Q: The target is a flavodoxin-like domain-containing protein from Geodermatophilaceae.

Target sequence: MSRPRVLVTYASRHGSTRELAEALARELVESPTGRRADLFAAALPAESHPDPAAWDAVVLGSAVYAGRWLPPARDLATRCAGTLRRRPVWLFSSGPIGDPPYPPDEPEDAASLTALLAPRGHRVLPGRLDRSLLGFAERAVVTAMRAPVGDFRDWDGLREWAGEIATALAETPVTAPPGPSSGS

Starting minibinder sequence: SYSKEDQEKIILMYIITIITLLLQLILEFLDEEEKEADGKDKEEIREFKRAIKKIVKKNQDELYRLFNNN

Predicted structure:
């Protein structure tokens, strides 16, 4: 009857994805199902090398750069794939901007991450574009894109997703009992 | 650190950026040429602008997939 422990781990360049991960951890705990289960969640950067084996479920996410997840998140996925495959995993990718946010599609490396980790789902989350956080070369890209500046993150959608995750954990036990007494 | 594949994608992103900025400047030049043109020449300029705008849009879509500020 131990409380479920959910790791939300992430890689971020400019803080937007960190804030999403931190909010997701809060929303998991504060969801109706999370409160009933006494769910514990923490947001930890992938760079800190959290150990997935210490957690009952994992949400792993990254900002998308050059069409791919950032190295800390990809490295954690690769290094810990065996452990991650043996527990509930959800993925998120943060990148879309605009109103409506674009592009809606999963990033280039989503298929390989899905094959590697067998996640329960993958959510594409809108991000934030703040030119003051960019270097010269990045500002040139934004200019070529004619990209809208602003905060396009969908906090209500994030809360809904947290509820879905918490519900899925409550409906599917994190660990199954050994099978020799299945007849009762 | 970034892999070789990551570095190639970053270089590609900046090449597309430069091409797109140049095409946008060409569109500004063609806007001015269109104002001075008439008849057949005006329609030829419009057709060329439409072709360039398609390339710019395709490049912008690719940059949206490559670029991330999160």
């Amino acid at each position: 009857m131990s409380r479920p422990r959910v790791l939300v781990t992430y890689a971020s360049r400019h803080g937007s994805t960190r804030e999403l991960a931190e909010a997701l951890a809060r929303e998991l705990v504060e969801s109706p199902t999370g409160r009933r289960a006494d769910l514990f969640a923490a947001a930890l950067p992938a760079e800190s090398h959290p150990d997935p084996a210490a957690w009952d479920a994992v949400v792993l996410g990254s900002a998308v750069y050059a069409g791919r997840w950032l190295p800390p998140a990809r490295d954690l996925a690769t290094r810990c794939a065996g452990t991650l495959r043996r527990r509930p995993v959800w993925l998120f990718s943060s990148g879309p901007i605009g109103d409506p946010p674009y592009p809606p599609d999963e990033p280039e490396d989503a298929a390989s991450l899905t094959a590697l980790l067998a996640p329960r789902g993958h959510r594409v989350l809108p991000g934030r574009l703040d030119r003051s956080l960019l270097g010269f070369a990045e500002r040139a890209v934004v200019t070529a894109m004619r990209a809208p500046v602003g905060d396009f993150r969908d906090w209500d959608g994030l809360r809904e997703w947290a509820g879905e995750i918490a519900t899925a954990l409550a409906e599917t036990p994190v660990t199954a009992p050994p099978g020799p007494s299945s007849g009762s | 650190s970034y892999s070789k594949e990551d570095q190639e994608k970053i270089i590609l992103m900046y090449i597309i950026t430069i091409i797109t900025l140049l095409l946008q400047l060409i569109l500004e030049f063609l806007d001015e040429e269109e104002k001075e043109a008439d008849g057949k020449d005006k329609e030829e300029i419009r057709e060329f602008k439409r072709a360039i705008k398609k390339i710019v849009k395709k490049n912008q879509d690719e940059l949206y997939r490559l670029f991330n500020n999160n």

A: All structures and binding effects described here are predicted by computation rather than measured.

Q: The first variant combines S1A and N70E. Binder S1 only grazes target P71, while N70 hydrogen-bonds to target S12, R13, S16, T17 and R128, largely through its backbone. What happens?

A: Predicted binding is essentially unchanged, so the starting design remains the baseline. A1 still grazes P71. E70 hydrogen-bonds to target S12, T17 and the backbone from R13 to T17, but loses R128. The glutamate may simply trade one set of polar contacts for another.

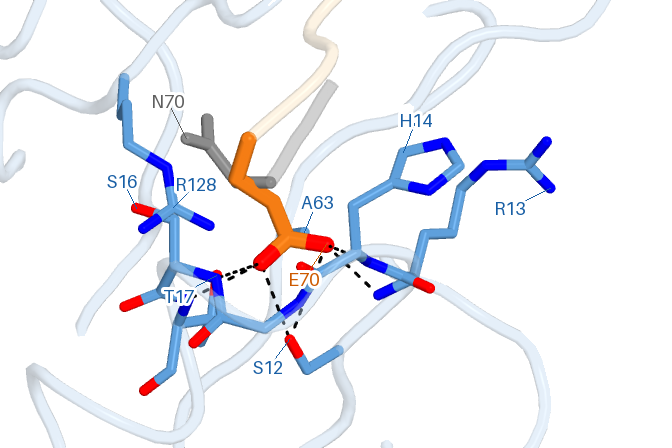
N70E beside target S12 to T17, A63 and R128, with the old side chain gray, the new one orange and target residues blue. Dashes in these pictures mark polar contacts in a single prediction; the text counts only contacts that most of the models share.

Q: What about Y2F with Y14F? Binder Y2 hydrogen-bonds to target R13 and rests on P71, and binder Y14 lies against target A137 and V141.

A: The modelled interaction is about as strong as before, and neither mutation is kept. F2 loses the R13 bond but touches target Y65 as well as P71, while F14 keeps both neighbours. The rings seem to matter more than the hydroxyls.

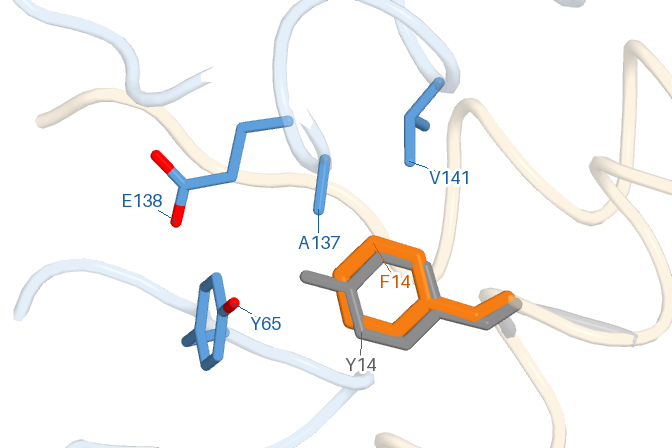
Y14F with target Y65, A137, E138 and V141.

Q: Suppose Y14F, at that A137 and V141 patch, comes with N70H, replacing the asparagine bonded to the target's S12 to T17 segment.

A: The pair is predicted to impair binding and is dropped. F14 packs as before, but H70 loses the bonds to target S12, R13 and S16 and lies toward G95, G127 and R128. Binder N69 also loses its packing on target H14. The bulky histidine is the likelier cause, although it is not tested alone.

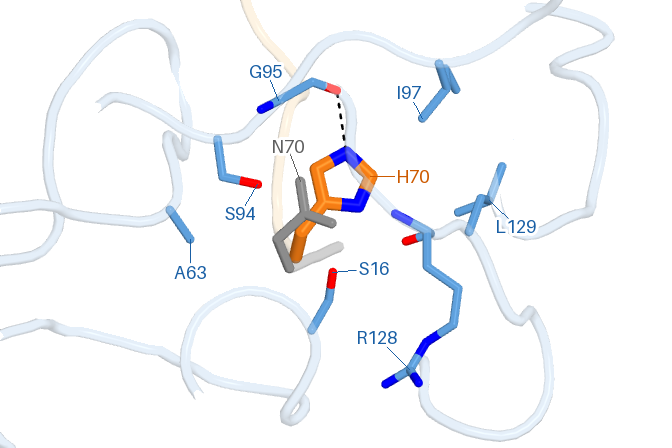
N70H among target S16, A63, S94, G95, I97, R128 and L129.

Q: Next come D6N and L21W. Binder D6 forms salt bridges with target R68 and R74, and L21 sits against target T143 and A144.

A: The modelled interaction gets much weaker, with no reliable binding arrangement, so the baseline stands. Asparagine removes a charge facing arginines, and tryptophan adds considerable bulk. This variant cannot separate the two effects.

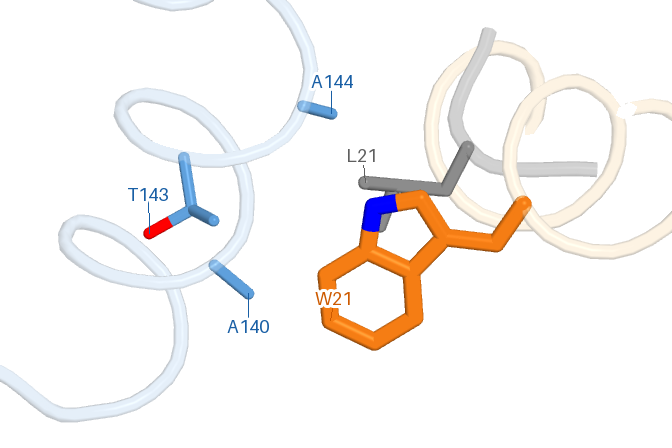
L21W near target A140, T143 and A144.

Q: How do D6H and K9S fare? Binder D6 pairs with those same arginines, and K9 makes a salt bridge with target E108.

A: Together they are predicted to impair binding severely and are discarded. The binder can no longer be placed with confidence. Losing charge pairing at both positions is a plausible reason, but neither mutation can be blamed individually.

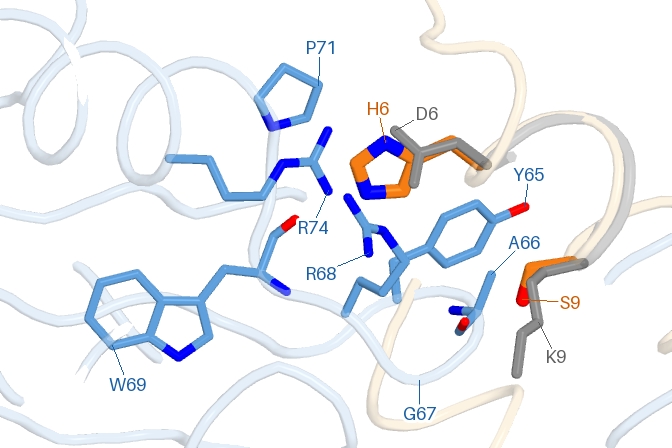
D6H and K9S, laid onto the earlier design's pose, with target Y65 to W69, P71 and R74.

Q: What does T20L do? The binder's threonine touches target A144.

A: It weakens the modelled interaction and is not retained. L20 still touches A144, but binder L21 loses target T143, and binder L63 gains V141 and A144. The larger side chain may shift how the binder's helices sit against this target helix.

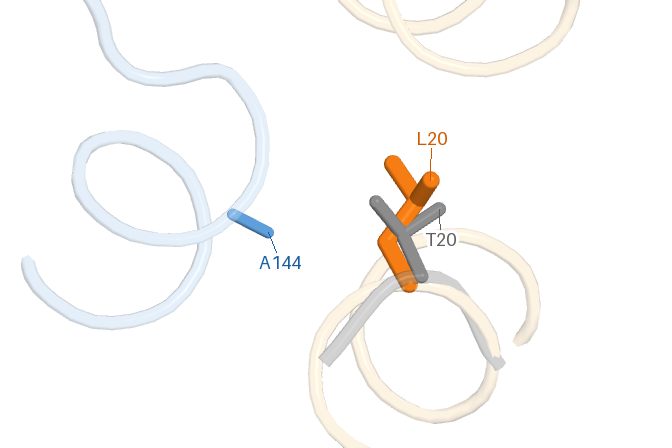
T20L beside target A144.

Q: And L21W by itself, replacing the binder leucine against target T143 and A144?

A: That is predicted to impair binding sharply, leaving no dependable pose, and the baseline is unchanged. Tryptophan is probably too large to lie against the target helix here. It is enough to account for the earlier result with D6N, so the effect of D6N remains unknown.

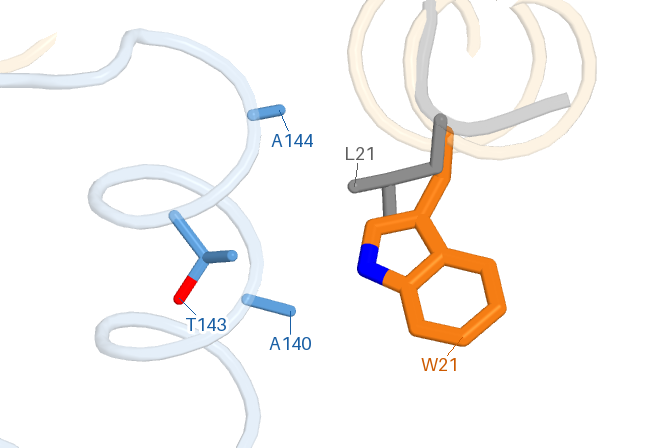
L21W alongside target A140, T143 and A144.

Q: Consider R65P. Binder R65 hydrogen-bonds to target Y102, rests on P103 and forms a salt bridge with D105.

A: The modelled interaction becomes far weaker, and the variant, which has no trustworthy pose, is set aside. Proline cannot supply arginine's charge or hydrogen bonds, and it lacks the backbone NH that a helix normally uses. Lost contacts and a distorted helix could both contribute.

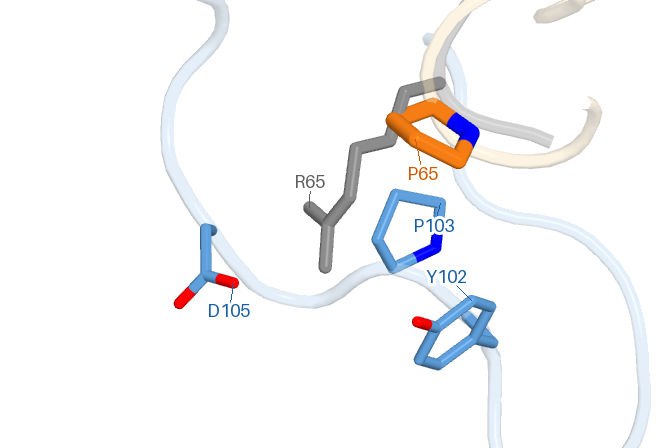
R65P with target Y102, P103 and D105.

Q: What follows from K9N, at the binder lysine paired with target E108?

A: It is predicted to improve binding and becomes the baseline. N9 hydrogen-bonds to E108 and to the backbone of target A66, which it also packs against. A short amide seems to suit this backbone edge, and removing a positive charge near target R68 may help. The lysine's salt bridge appears dispensable.

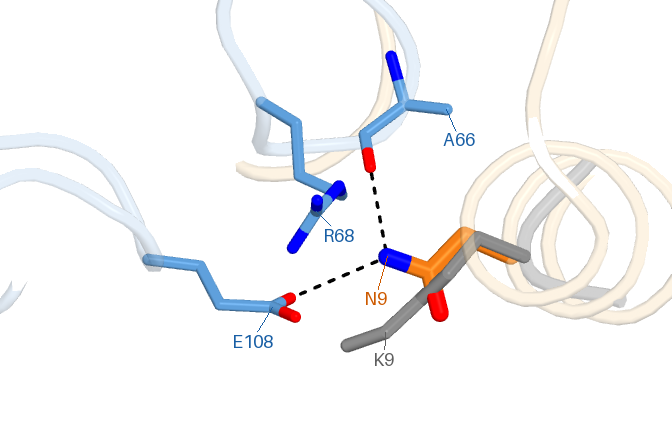
K9N with target A66, R68 and E108.

Q: Now L21H and L66A. Binder L21 contacts target T143 and A144, while L66 packs on target A66 and makes backbone hydrogen bonds with A66 and G67.

A: Predicted binding falls steeply, no convincing pose emerges, and the K9N baseline stays. Histidine puts a polar ring where leucine packs, and alanine shrinks a side chain that may steady the backbone pairing. Either change could be responsible.

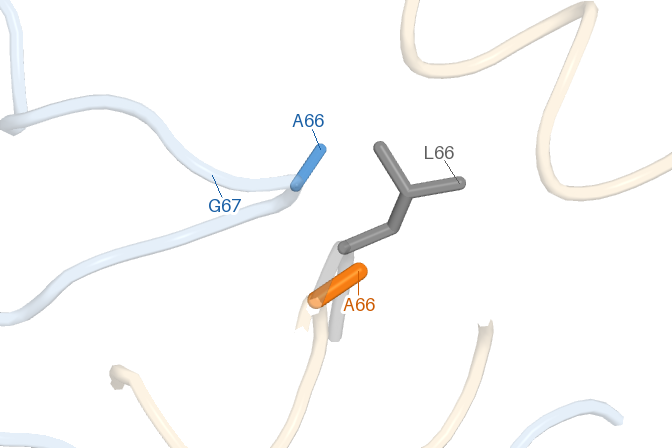
L66A beside target A66 and G67.

Q: Binder L63 lies against target M145. What about L63F?

A: The modelled interaction gets much weaker, so leucine stays. F63 touches target V141 as well as M145, and binder T17, T20 and Q60 gain contacts with M145. However, binder T17, T20 and L21 lose their packing on target A140, A144 and T143, respectively. The ring seems to disturb a fit that depends on leucine's shape.

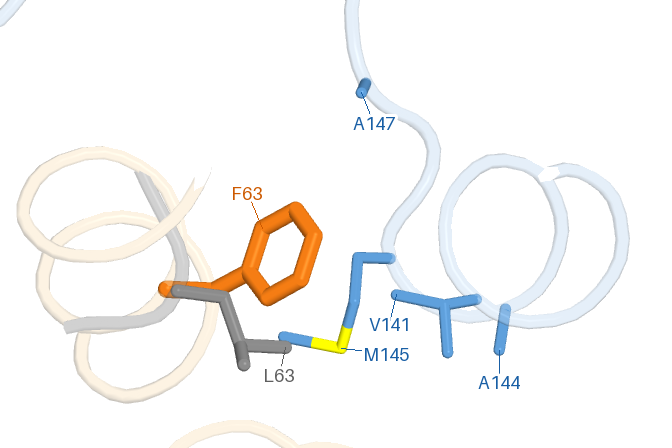
L63F with target V141, A144, M145 and A147.

Q: How about N68L? Binder N68 hydrogen-bonds to the backbone of target V64 and packs against V64 and G95.

A: There is no appreciable change in predicted binding, and the baseline holds. L68 keeps only the V64 packing, and binder N70 loses its backbone bond to target R13. Nonpolar contact may roughly offset the lost hydrogen bonding.

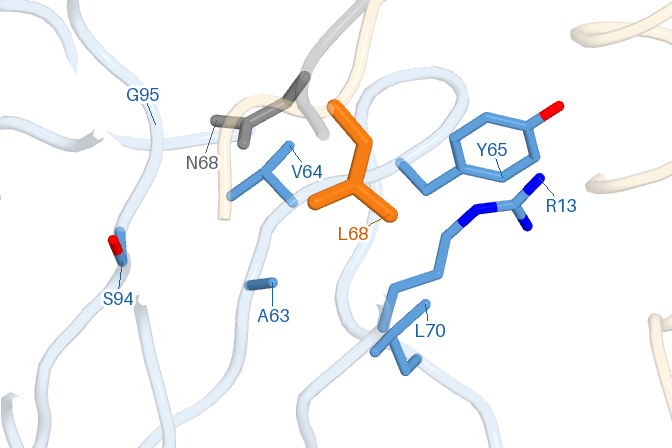
N68L among target R13, A63, V64, Y65, L70, S94 and G95.

Q: Take Y64A with N69T. Binder Y64 touches target I97, Y102, M145 and A147, and N69 touches target H14, L129 and L134.

A: The modelled interaction stays about level, and neither is adopted. A64 retains only Y102, while T69 keeps H14 and L134. The contacts do not explain why so much packing can go. The tyrosine may be dispensable, or the threonine may compensate.

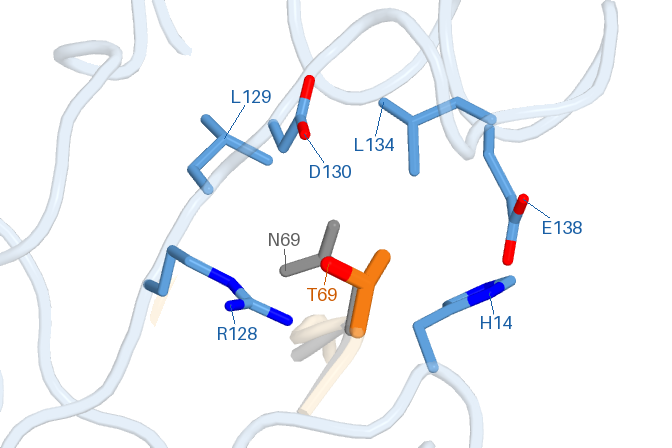
N69T with target H14, R128, L129, D130, L134 and E138.

Q: What if binder N69, against target H14, L129 and L134, is changed alone, as N69A?

A: This is predicted to improve binding, and it joins K9N in the baseline. A69 makes only glancing contact with target H14, R128, L129 and L134, so added packing is not the explanation. Perhaps alanine avoids burying a polar amide beside leucines, or gives the binder's tail room to settle.

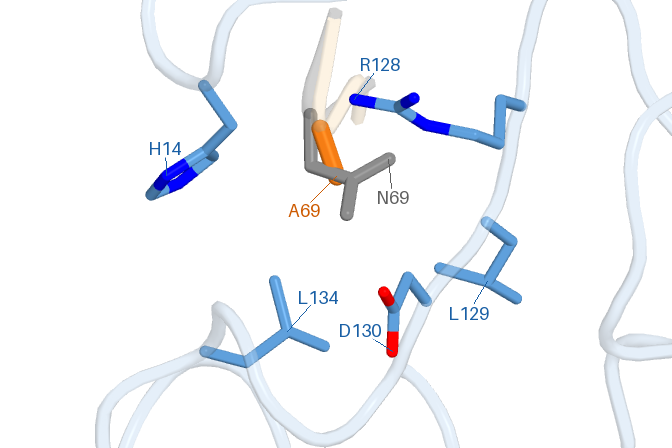
N69A with target H14, R128, L129, D130 and L134.

Q: Binder F67 nestles among target L134, E138, V141, V142 and M145. What is the effect of F67Q?

A: A large loss of binding is predicted, with no well-defined pose, so phenylalanine remains. Its ring probably anchors the tail in this mostly hydrophobic pocket, which a flexible, polar glutamine would fill poorly.

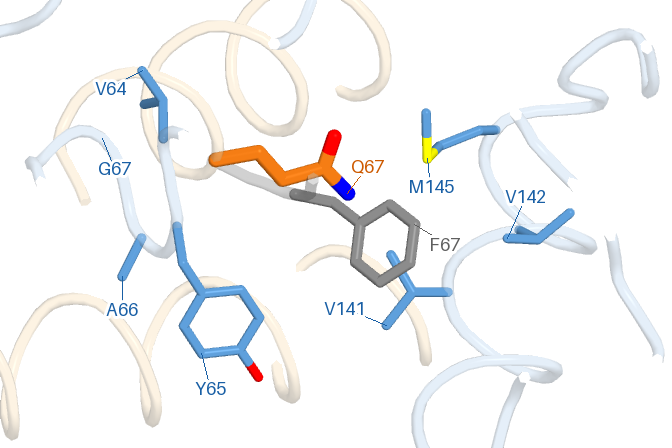
F67Q, laid onto the earlier design's pose, with target V64 to G67, V141, V142 and M145.

Q: And L63S, at the binder leucine touching target M145?

A: The modelled interaction weakens greatly, and the mutation is dropped. S63 still touches M145, and binder N70 even gains a backbone bond to target H14, so the contacts do not account for the loss. Since both a larger and a smaller residue fare badly, leucine may provide just the right hydrophobic volume.

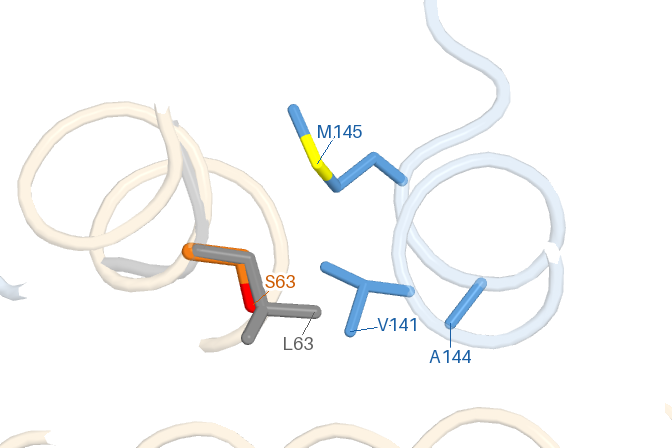
L63S near target V141, A144 and M145.

Q: What does N68L do now that A69 is present? Here binder N68 bonds to the backbone of target V64 and S94 and packs on V64 and G95.

A: Again predicted binding hardly moves, and the baseline is retained. L68 keeps the packing but loses the hydrogen bonds, while binder N70 gains a backbone bond to target H14. The position appears to accept either side chain.

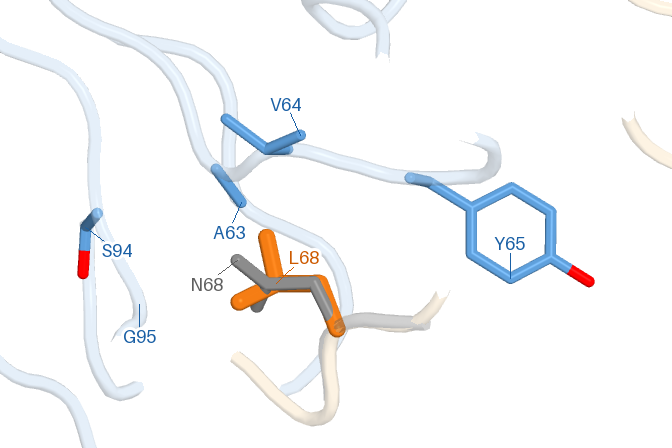
N68L with target A63, V64, Y65, S94 and G95.

Q: Suppose N68L is paired with N70D. Binder N68 has those same contacts, and N70 hydrogen-bonds to target S12, R13, S16, T17 and R128.

A: The modelled interaction gets stronger, and both enter the baseline. D70 hydrogen-bonds to target S12, T17 and the backbone of R13, H14, S16 and T17. L68 makes a backbone bond with target V64 and packs on V64, S94, G95 and P103. Binder I10 and M13 gain contact with target A66, while N9 loses its E108 bond.

Because N68L alone makes little difference, the gain points to N70D, possibly in concert with the leucine. The target's backbone NH groups and hydroxyls plausibly form a nest for a carboxylate. Glutamate reaches the same site in the S1A variant without a predicted gain, so aspartate's shorter length or its different neighbours may matter.

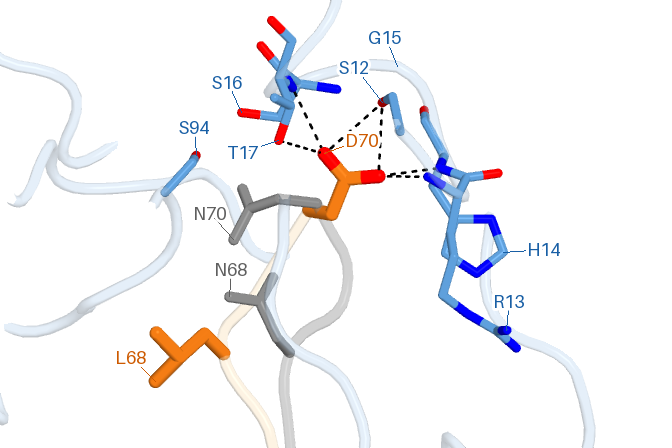
N70D and N68L with target S12 to T17 and S94.

Q: Which design is best overall?

A: The one carrying K9N, N68L, N69A and N70D. It is predicted to bind far better than the starting design, and its interface is modelled with confidence.

Final sequence: SYSKEDQENIILMYIITIITLLLQLILEFLDEEEKEADGKDKEEIREFKRAIKKIVKKNQDELYRLFLAD

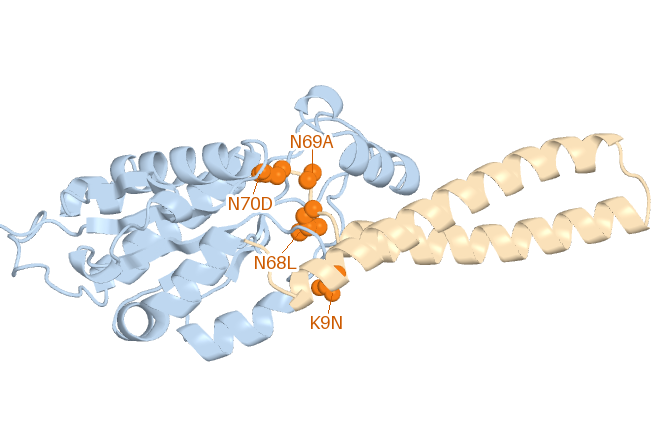
The whole final complex, with the target pale blue, the binder pale orange and side chains that differ from the start as orange spheres.

Q: What does this target want from a binder?

A: The predictions favor a closely fitted C-terminal tail. That means an aspartate at binder position 70 for the target's S12 to T17 segment, a small alanine at 69, and a phenylalanine at 67 against target V141, V142 and M145. Position 68 accepts asparagine or leucine, though only leucine is seen alongside the aspartate.

In the binder's helices, they favor a short amide at 9 beside target A66, arginine at 65 facing target D105, and threonine at 20 with leucines at 21 and 63 along target T143 to M145. Binder D6 and L66 are sensible to keep, although they change only in pairs.

The predictions argue against extra bulk at 20, 21 or 63, small polar serine at 63, proline at 65, glutamine at 67 and probably histidine at 70.